The target is large ribosomal subunit protein bL9 from Candidatus Omnitrophota.

Target sequence: MKIILVKDVEKLGSTGDELEVKDGYARNYLIPKKIAVQSTEGALRMLEKRRRGEERKAKKLKQEHEQLAEKIKATSCTISMEVGEEDRLFGSVTSEMIAESLCAEGVEIDKKKIILEEPIKALGVYNVEIRLHPEVKTQARIWVVKK

Starting minibinder: MSLLDRMRRRAREVRDELDSSSRRVIRSAIAQAKRDEGDPEQLERDFRAFMAFLRRALREARAQ

Modelled complex:
């Protein structure tokens, strides 16, 4: 019986491999355990359709992150802070404050995606990295000004 | 003329009228232009808006 693996099986094959196995092994173990499906023309067509759907979904998700990245790159935020001696901030600008400022500009992101090695402690203009996806990084420009 | 040159020119025109806090932000913005990072058109728009805000604040302070 020809079967197609839907799970990786050590020493037998990988997901998507078409194999010929004994009928009893397929009928009594692989298929009931959902390790494989019978390799029919209909099953091959269904698996190909699912694979294409998964690829389309992954591509769409990446495109959505890329569009968000362009929106963030075009967005700038102003954070007003009180200052002390030599224009040093009373306090600091954190990832949470940056996320809140972006939200006010219509960009909703998780503060955990903001890469800020240490809080900002001085007035100025900063280019802050945001990792939306392992393959999608962008930067937001943050203006830290005196209140 | 480059973005950097335009920003430097605008900064020189008002530098002596500004406080240290405003000068620090302007220097930081110019440093961003030197690094050539991000969107230069967005940086120029934001810099122009900041300079307009500062000039407005100076006029209001003088009127009081």
């Amino acid at each position: 019986m020809k079967i197609i693996l839907v799970k990786d099986v050590e020493k037998l094959g990988s997901t998507g491999d078409e194999l010929e196995v004994k009928d009893g092994y397929a009928r009594n173990y692989l298929i009931p355990k959902k390790i494989a499906v019978q390799s029919t023309e209909g099953a091959l067509r269904m698996l190909e359709k699912r694979r294409r759907g998964e690829e389309r979904k992954a591509k769409k998700l990446k495109q959505e992150h890329e569009q968000l990245a362009e929106k963030i790159k075009a967005t700038s935020c102003t954070i007003s802070m009180e200052v002390g001696e030599e224009d040093r901030l009373f306090g600091s600008v954190t990832s949470e404050m940056i996320a809140e400022s972006l939200c006010a500009e219509g960009v909703e992101i998780d503060k955990k995606k903001i890469i800020l090695e240490e809080p900002i402690k001085a007035l100025g203009v900063y280019n802050v990295e945001i990792r939306l996806h392992p393959e999608v990084k962008t930067q937001a420009r943050i203006w830290v000004v005196k209140k | 003329m480059s973005l950097l040159d335009r920003m430097r020119r605008r900064a020189r025109e008002v530098r002596d009228e500004l406080d240290s806090s405003s000068r620090r932000v302007i220097r930081s913005a110019i440093a961003q232009a030197k690094r050539d990072e991000g969107d230069p058109e967005q940086l120029e728009r934001d810099f122009r808006a900041f300079m307009a805000f500062l000039r407005r604040a100076l006029r209001e302070a003088r009127a009081q």

All structures and binding outcomes here come from computed models of the complex, with nothing measured.

## Mutant 1: S28I, A29Q and F50D

True or false: the S28I, A29Q, F50D mutant is predicted to outperform the starting design? False, it falls far short, and the model cannot place it reliably on the target.

Originally, binder S28 hydrogen-bonds to the backbone of target V125, while A29 and F50 rest against target W143. Isoleucine cannot make that side-chain bond, and the other changes bring polar groups to a largely nonpolar ring. Any of these could be responsible.

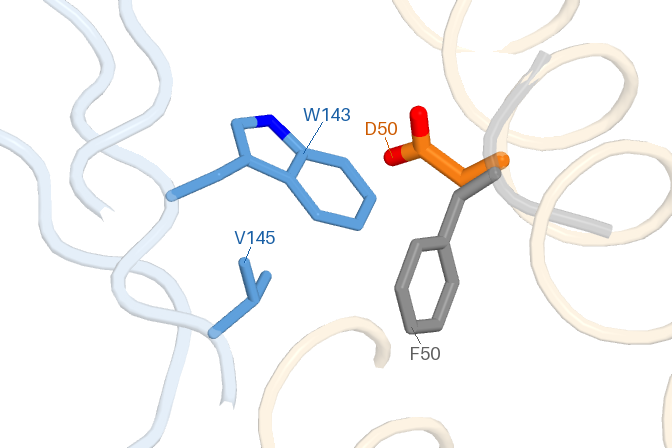
F50D near target W143 and V145, with the mutant laid onto the earlier pose, the old side chain gray, the new one orange and target residues blue. Throughout, dashed lines are the polar contacts of just the one model drawn; the description keeps to bonds found in a majority of the models.

## Mutant 2: V25Y

Is V25Y predicted to raise, lower or preserve binding? It lowers it sharply, leaving no dependable docked structure.

V25, in the binder's second helix, sits against target W143. Tyrosine is much larger and has a polar tip, so it may not fit the space that valine fills.

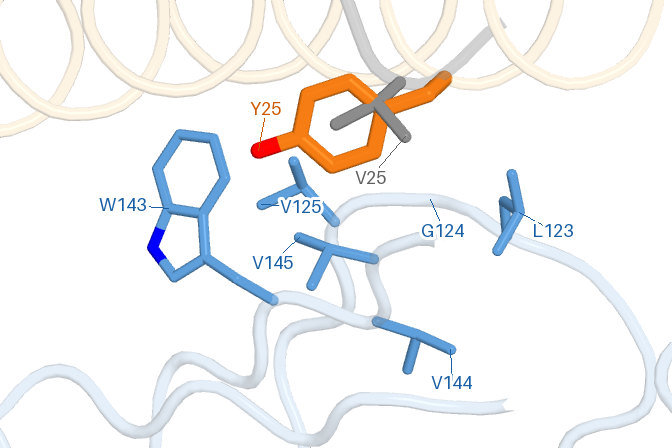
V25Y with target L123 to V125 and W143 to V145.

## Mutant 3: A29P, L43Q and F47L

Do A29P, L43Q and F47L together leave predicted binding unchanged? No, it goes far down, and the binder's placement becomes uncertain.

Binder A29 and F47 both touch target W143, and L43 lies against target R141. Proline tends to disrupt a helix, glutamine makes a greasy position polar, and leucine removes an aromatic ring. Their effects cannot be separated here.

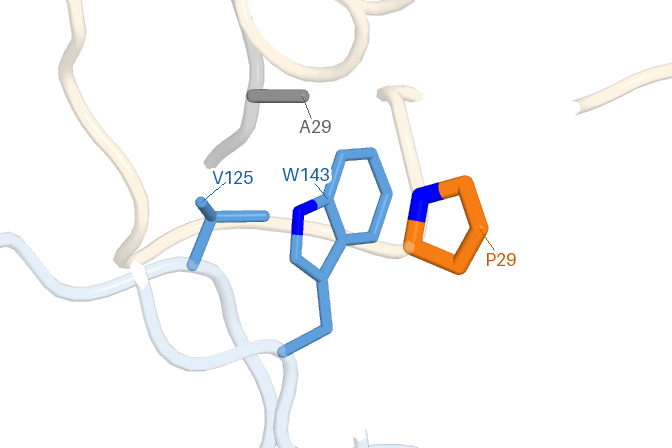
A29P near target V125 and W143, with the mutant laid onto the earlier pose.

## Mutant 4: L43F

Does L43F reduce the binder's predicted affinity? No, affinity seems to increase greatly. This mutant becomes the running best, and the change is carried forward.

L43, in the binder's third helix, touches target R141, yet F43 has no consistent target contact. The differences appear elsewhere. Binder D36 and D39 form salt bridges with target R141 and K73, respectively, and binder Q32 settles against R141. Hydrogen bonds from Q32 to target V125, D39 to R141 and D46 to target S76 disappear. The larger ring may act indirectly, adjusting how the helices sit so that opposite charges can pair.

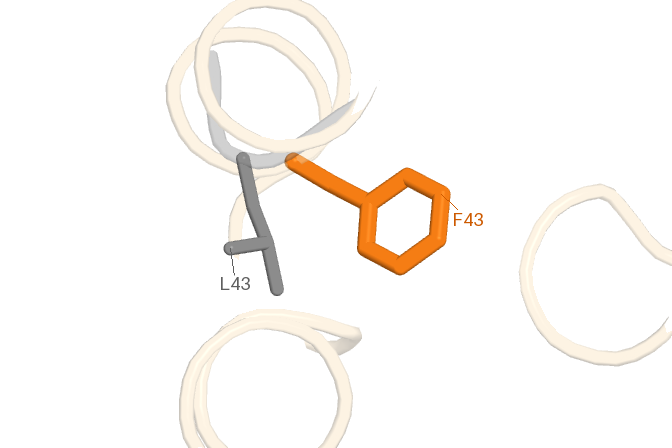
L43F with the old binder laid onto the new pose and no target residue near enough to draw.

## Mutant 5: V25I

True or false: V25I should bind better than the running best? False, it is predicted to do much worse, with no trustworthy binding arrangement.

In the running best, binder V25 nestles against target W143 and V145. Isoleucine keeps the branched, nonpolar character and adds just one carbon. Together with V25Y, this suggests little room for growth here.

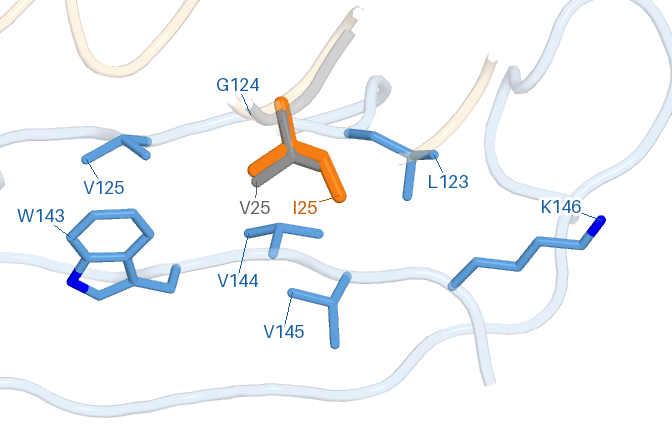
V25I with target L123 to V125 and W143 to K146.

## Mutant 6: S28F, R45D and F50V

Do S28F, R45D and F50V raise, lower or preserve modelled binding? They lower it greatly, and no convincing complex emerges.

Binder S28 lies against target G124 and bonds to the V125 backbone, a close approach that probably leaves little space for phenylalanine. R45D reverses a charge beside target A74, and F50V shrinks a residue that now only grazes target W143. No single change can be blamed.

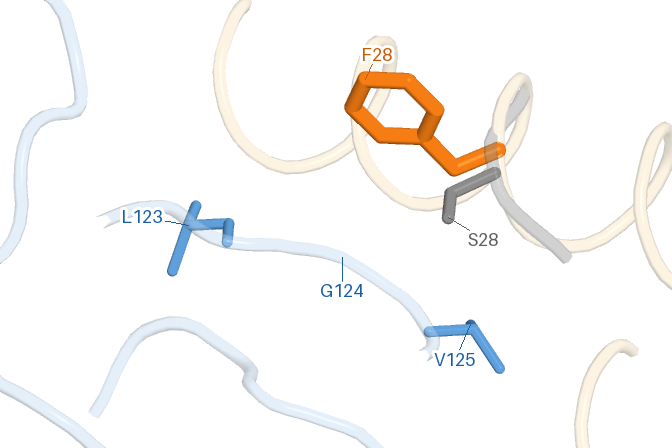
S28F with target L123, G124 and V125.

## Mutant 7: R10Y

Does R10Y leave predicted binding unchanged? Yes, it is about the same, and the running best keeps R10.

Position 10 is in the binder's first helix, where neither arginine nor tyrosine makes lasting contact with the target. That probably explains why trading a charge for a ring matters so little.

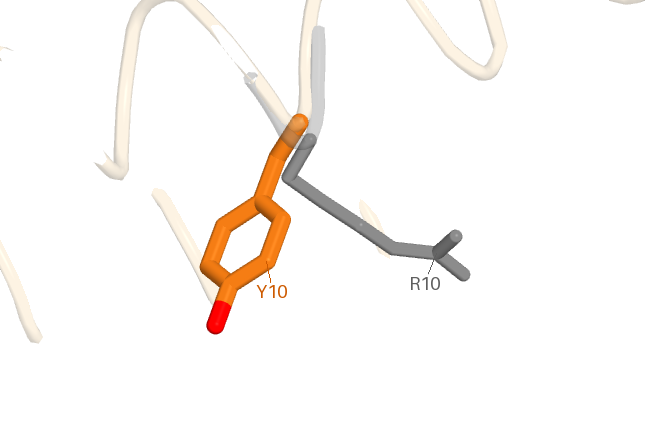
R10Y, with no target residue close enough to show.

## Mutant 8: F50A

Does F50A reduce predicted affinity? No, affinity seems steady, though the change is not kept.

Binder F50 only brushes target W143, and alanine does likewise. Elsewhere, a hydrogen bond from binder S21 to target D87 is lost without evident cost. The ring at position 50 appears dispensable in the running best.

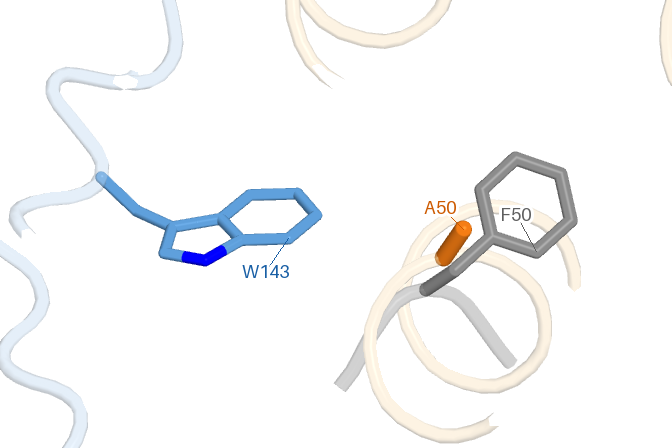
F50A beside target W143.

## Mutant 9: A29L, F50S and F53L

True or false: combining A29L, F50S and F53L is expected to beat the running best? False, the mutant does far worse, and the model finds no reliable fit.

Binder A29 touches target W143, while F53 covers both W143 and V145. Leucine could crowd the first site and underfill the second. Since F50A is tolerated, losing that ring is a less likely cause, although serine's polarity could matter.

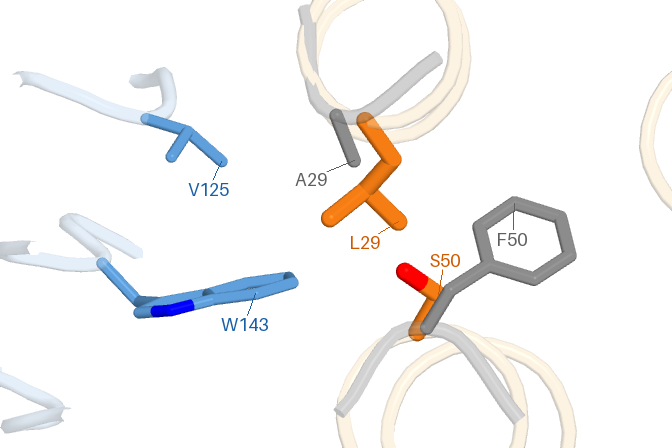
A29L and F50S with target V125 and W143.

## Mutant 10: F53M

Would F53M raise, lower or preserve binding? It is predicted to lower it greatly.

In the binder's third helix, F53 spans target W143 and V145. Methionine keeps the W143 contact but loses V145, and a new contact between binder V25 and target L123 does not compensate. A flexible, nonpolar chain seems a poor substitute for a broad, flat ring here.

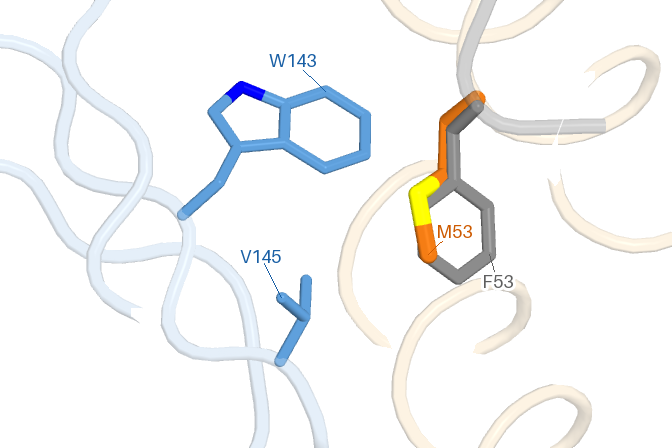
F53M with target W143 and V145.

## Mutant 11: S28N

Does S28N leave modelled binding unchanged? No, it drops steeply.

Like serine, the binder's asparagine touches target G124 and hydrogen-bonds to the V125 backbone, so its own contacts do not explain the drop. Elsewhere, binder S20 loses its bond to target D87 and Q32 loses contact with V125, while binder R24 comes to rest against D87. The larger side chain may nudge the whole helix out of position.

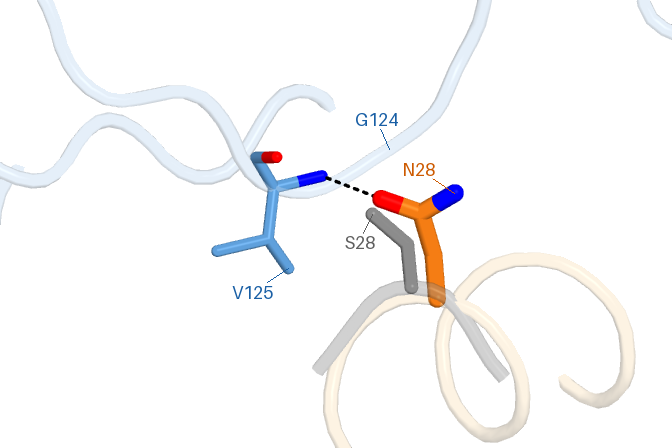
S28N with target G124 and V125.

## Mutant 12: F53A

Does F53A reduce the binder's affinity? Yes, predicted affinity falls a long way.

Alanine reaches neither target W143 nor V145. Binder F47 and F50 now lean on W143, and F43 on target R141, but the salt bridge from binder D39 to target K73 goes, as do the contacts of Q32 with R141 and R45 with target A74. The interface seems to shift without F53, and other rings do not make up for it.

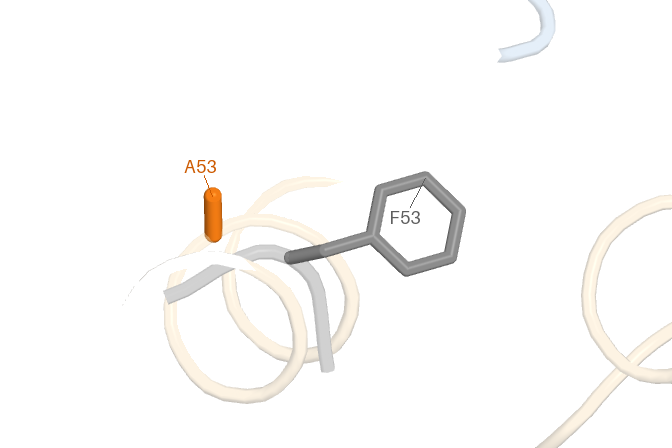
F53A with the old binder laid onto the new pose and no target residue within drawing range.

## Mutant 13: S21P, V25I and D39E

True or false: the S21P, V25I, D39E mutant would outperform the running best in the model? False, it underperforms by a wide margin.

Binder P21 touches target D87 and K146 but lacks serine's hydrogen bond to D87. I25 keeps target W143 and V145 and also reaches L123. In the binder's loop, E39 loses aspartate's salt bridge to target K73 and lies near target E70, a like charge. That repulsion may hurt, but V25I is already very unfavorable alone.

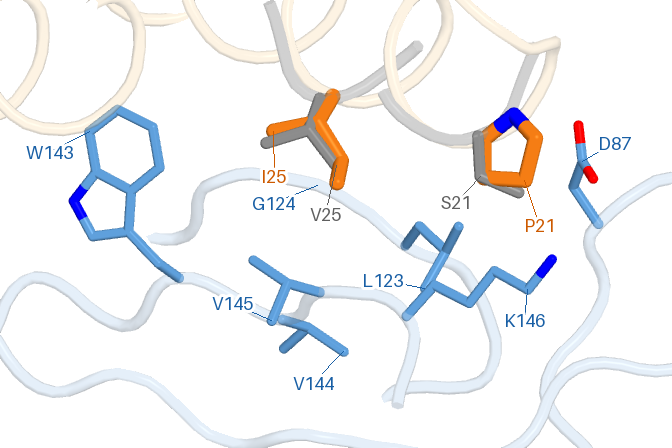
V25I and S21P with target D87, L123, G124 and W143 to K146.

## Mutant 14: V25G, A29I and F50Y

Are V25G, A29I and F50Y expected to raise, lower or preserve binding? They lower it drastically, leaving the binding position unresolved.

Glycine removes the binder side chain that meets target W143 and V145, and it tends to destabilize helices. Isoleucine adds bulk where A29 already touches W143, and tyrosine adds a hydroxyl at the fringe of the interface. The share due to each is unknown.

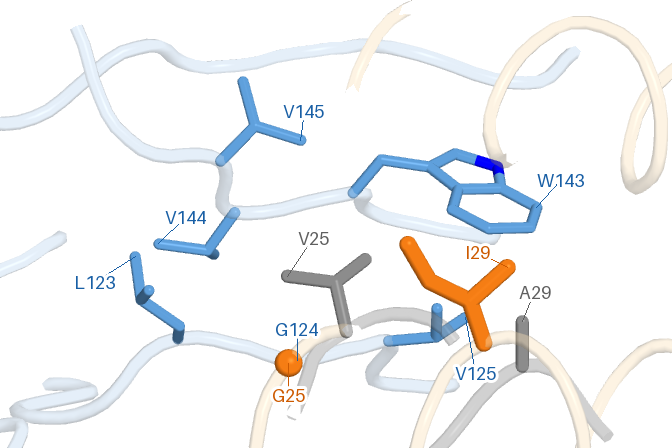
V25G and A29I with target L123 to V125 and W143 to V145.

## Mutant 15: V25A, R45E and F53Y

Do V25A, R45E and F53Y leave predicted binding as it is? No, it goes far down, and the model settles on no credible complex.

Both V25 and F53 of the binder rest on target W143 and V145. Alanine offers that patch less surface, and tyrosine brings a hydroxyl that may be hard to accommodate. R45E also reverses the charge beside target A74, so several explanations remain open.

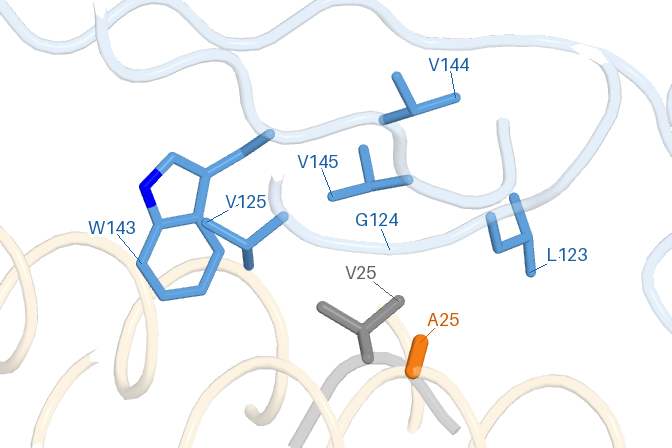
V25A with target L123 to V125 and W143 to V145.

## Mutant 16: R24Y, R45E and D46E

Do R24Y, R45E and D46E reduce predicted affinity? Yes, it seems to decrease greatly.

Binder Y24 keeps the contact with target L123 and adds D87. E45 stays against target A74 and hydrogen-bonds to S76, while E46 retains the salt bridge with target R141. These contacts do not account for the decline. Despite some gains elsewhere, binder S20 loses its bond to D87 and V25 slips off target V145, which may matter more.

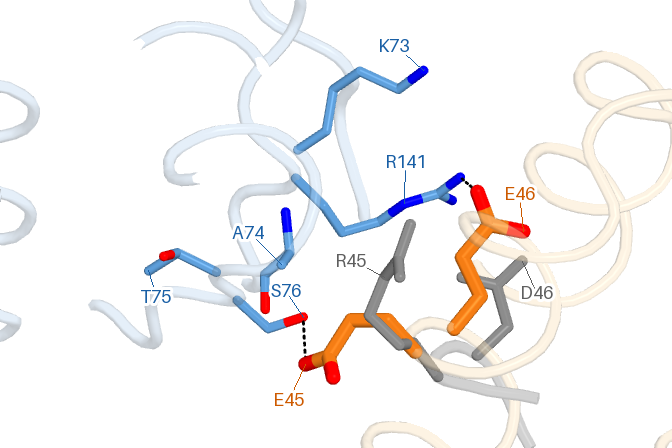
R45E and D46E with target K73 to S76 and R141.

## Mutant 17: V14A, D46L and A49E

True or false: the V14A, D46L, A49E mutant is predicted to outperform the running best? True, it is plainly better, and all three changes are kept.

Binder L46 gives up aspartate's salt bridge with target R141 and instead lies against R141 and W143. E49 takes over that bridge, keeps alanine's contact with W143, and hydrogen-bonds to target S76 and W143. Position 14 stays clear of the target. Binder Q32 and D36 also engage target N127, although Q32 leaves R141 and binder S21 loses a bond to target D87. Moving the acid along the helix plausibly frees position 46 for nonpolar contact, but no change is tested alone.

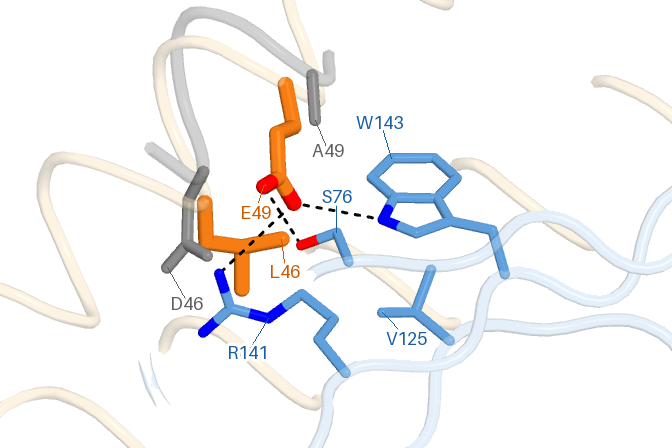
A49E and D46L with target S76, V125, R141 and W143.

## What the target wants

The best design overall is mutant 17, carrying V14A, L43F, D46L and A49E. Its interface is confidently modelled, and it is predicted to bind far better than the start.

Final sequence: MSLLDRMRRRAREARDELDSSSRRVIRSAIAQAKRDEGDPEQFERLFREFMAFLRRALREARAQ

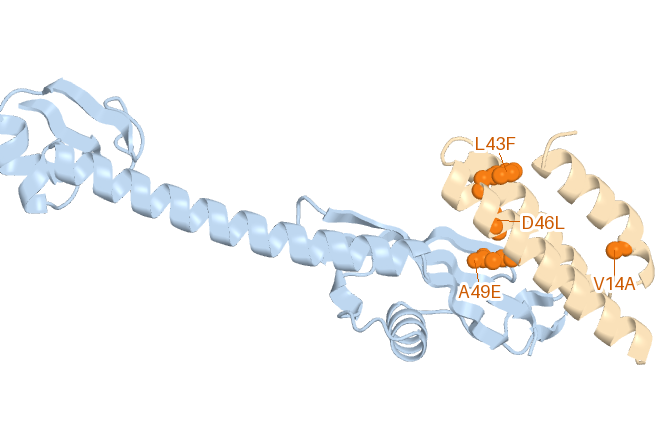
The whole final complex, with the target pale blue, the binder pale orange and side chains that differ from the start as orange spheres.

The predictions favor close, nonpolar cover for target W143 and V145, supplied by valine at binder position 25 and phenylalanine at 53. They also favor a small serine at 28, against target G124 and the V125 backbone. Alanine looks safest at 29, though its replacements appear only in combinations. Phenylalanine at 43 helps, apparently indirectly.

Around this center, the favored design pairs acids with the target's positive charges: binder D36 and E49 with R141, and D39 with K73. Binder L46 lies against R141 and W143, and is supported only as part of a set with E49 and A14. At one end of the interface, binder S20, S21 and R24 offer polar partners to target D87.

The predictions argue against resizing binder positions 25 and 28 or replacing the ring at 53, and they suggest caution with an acid near target E70. Positions 10 and 50 tolerate the single changes tried, without a predicted gain.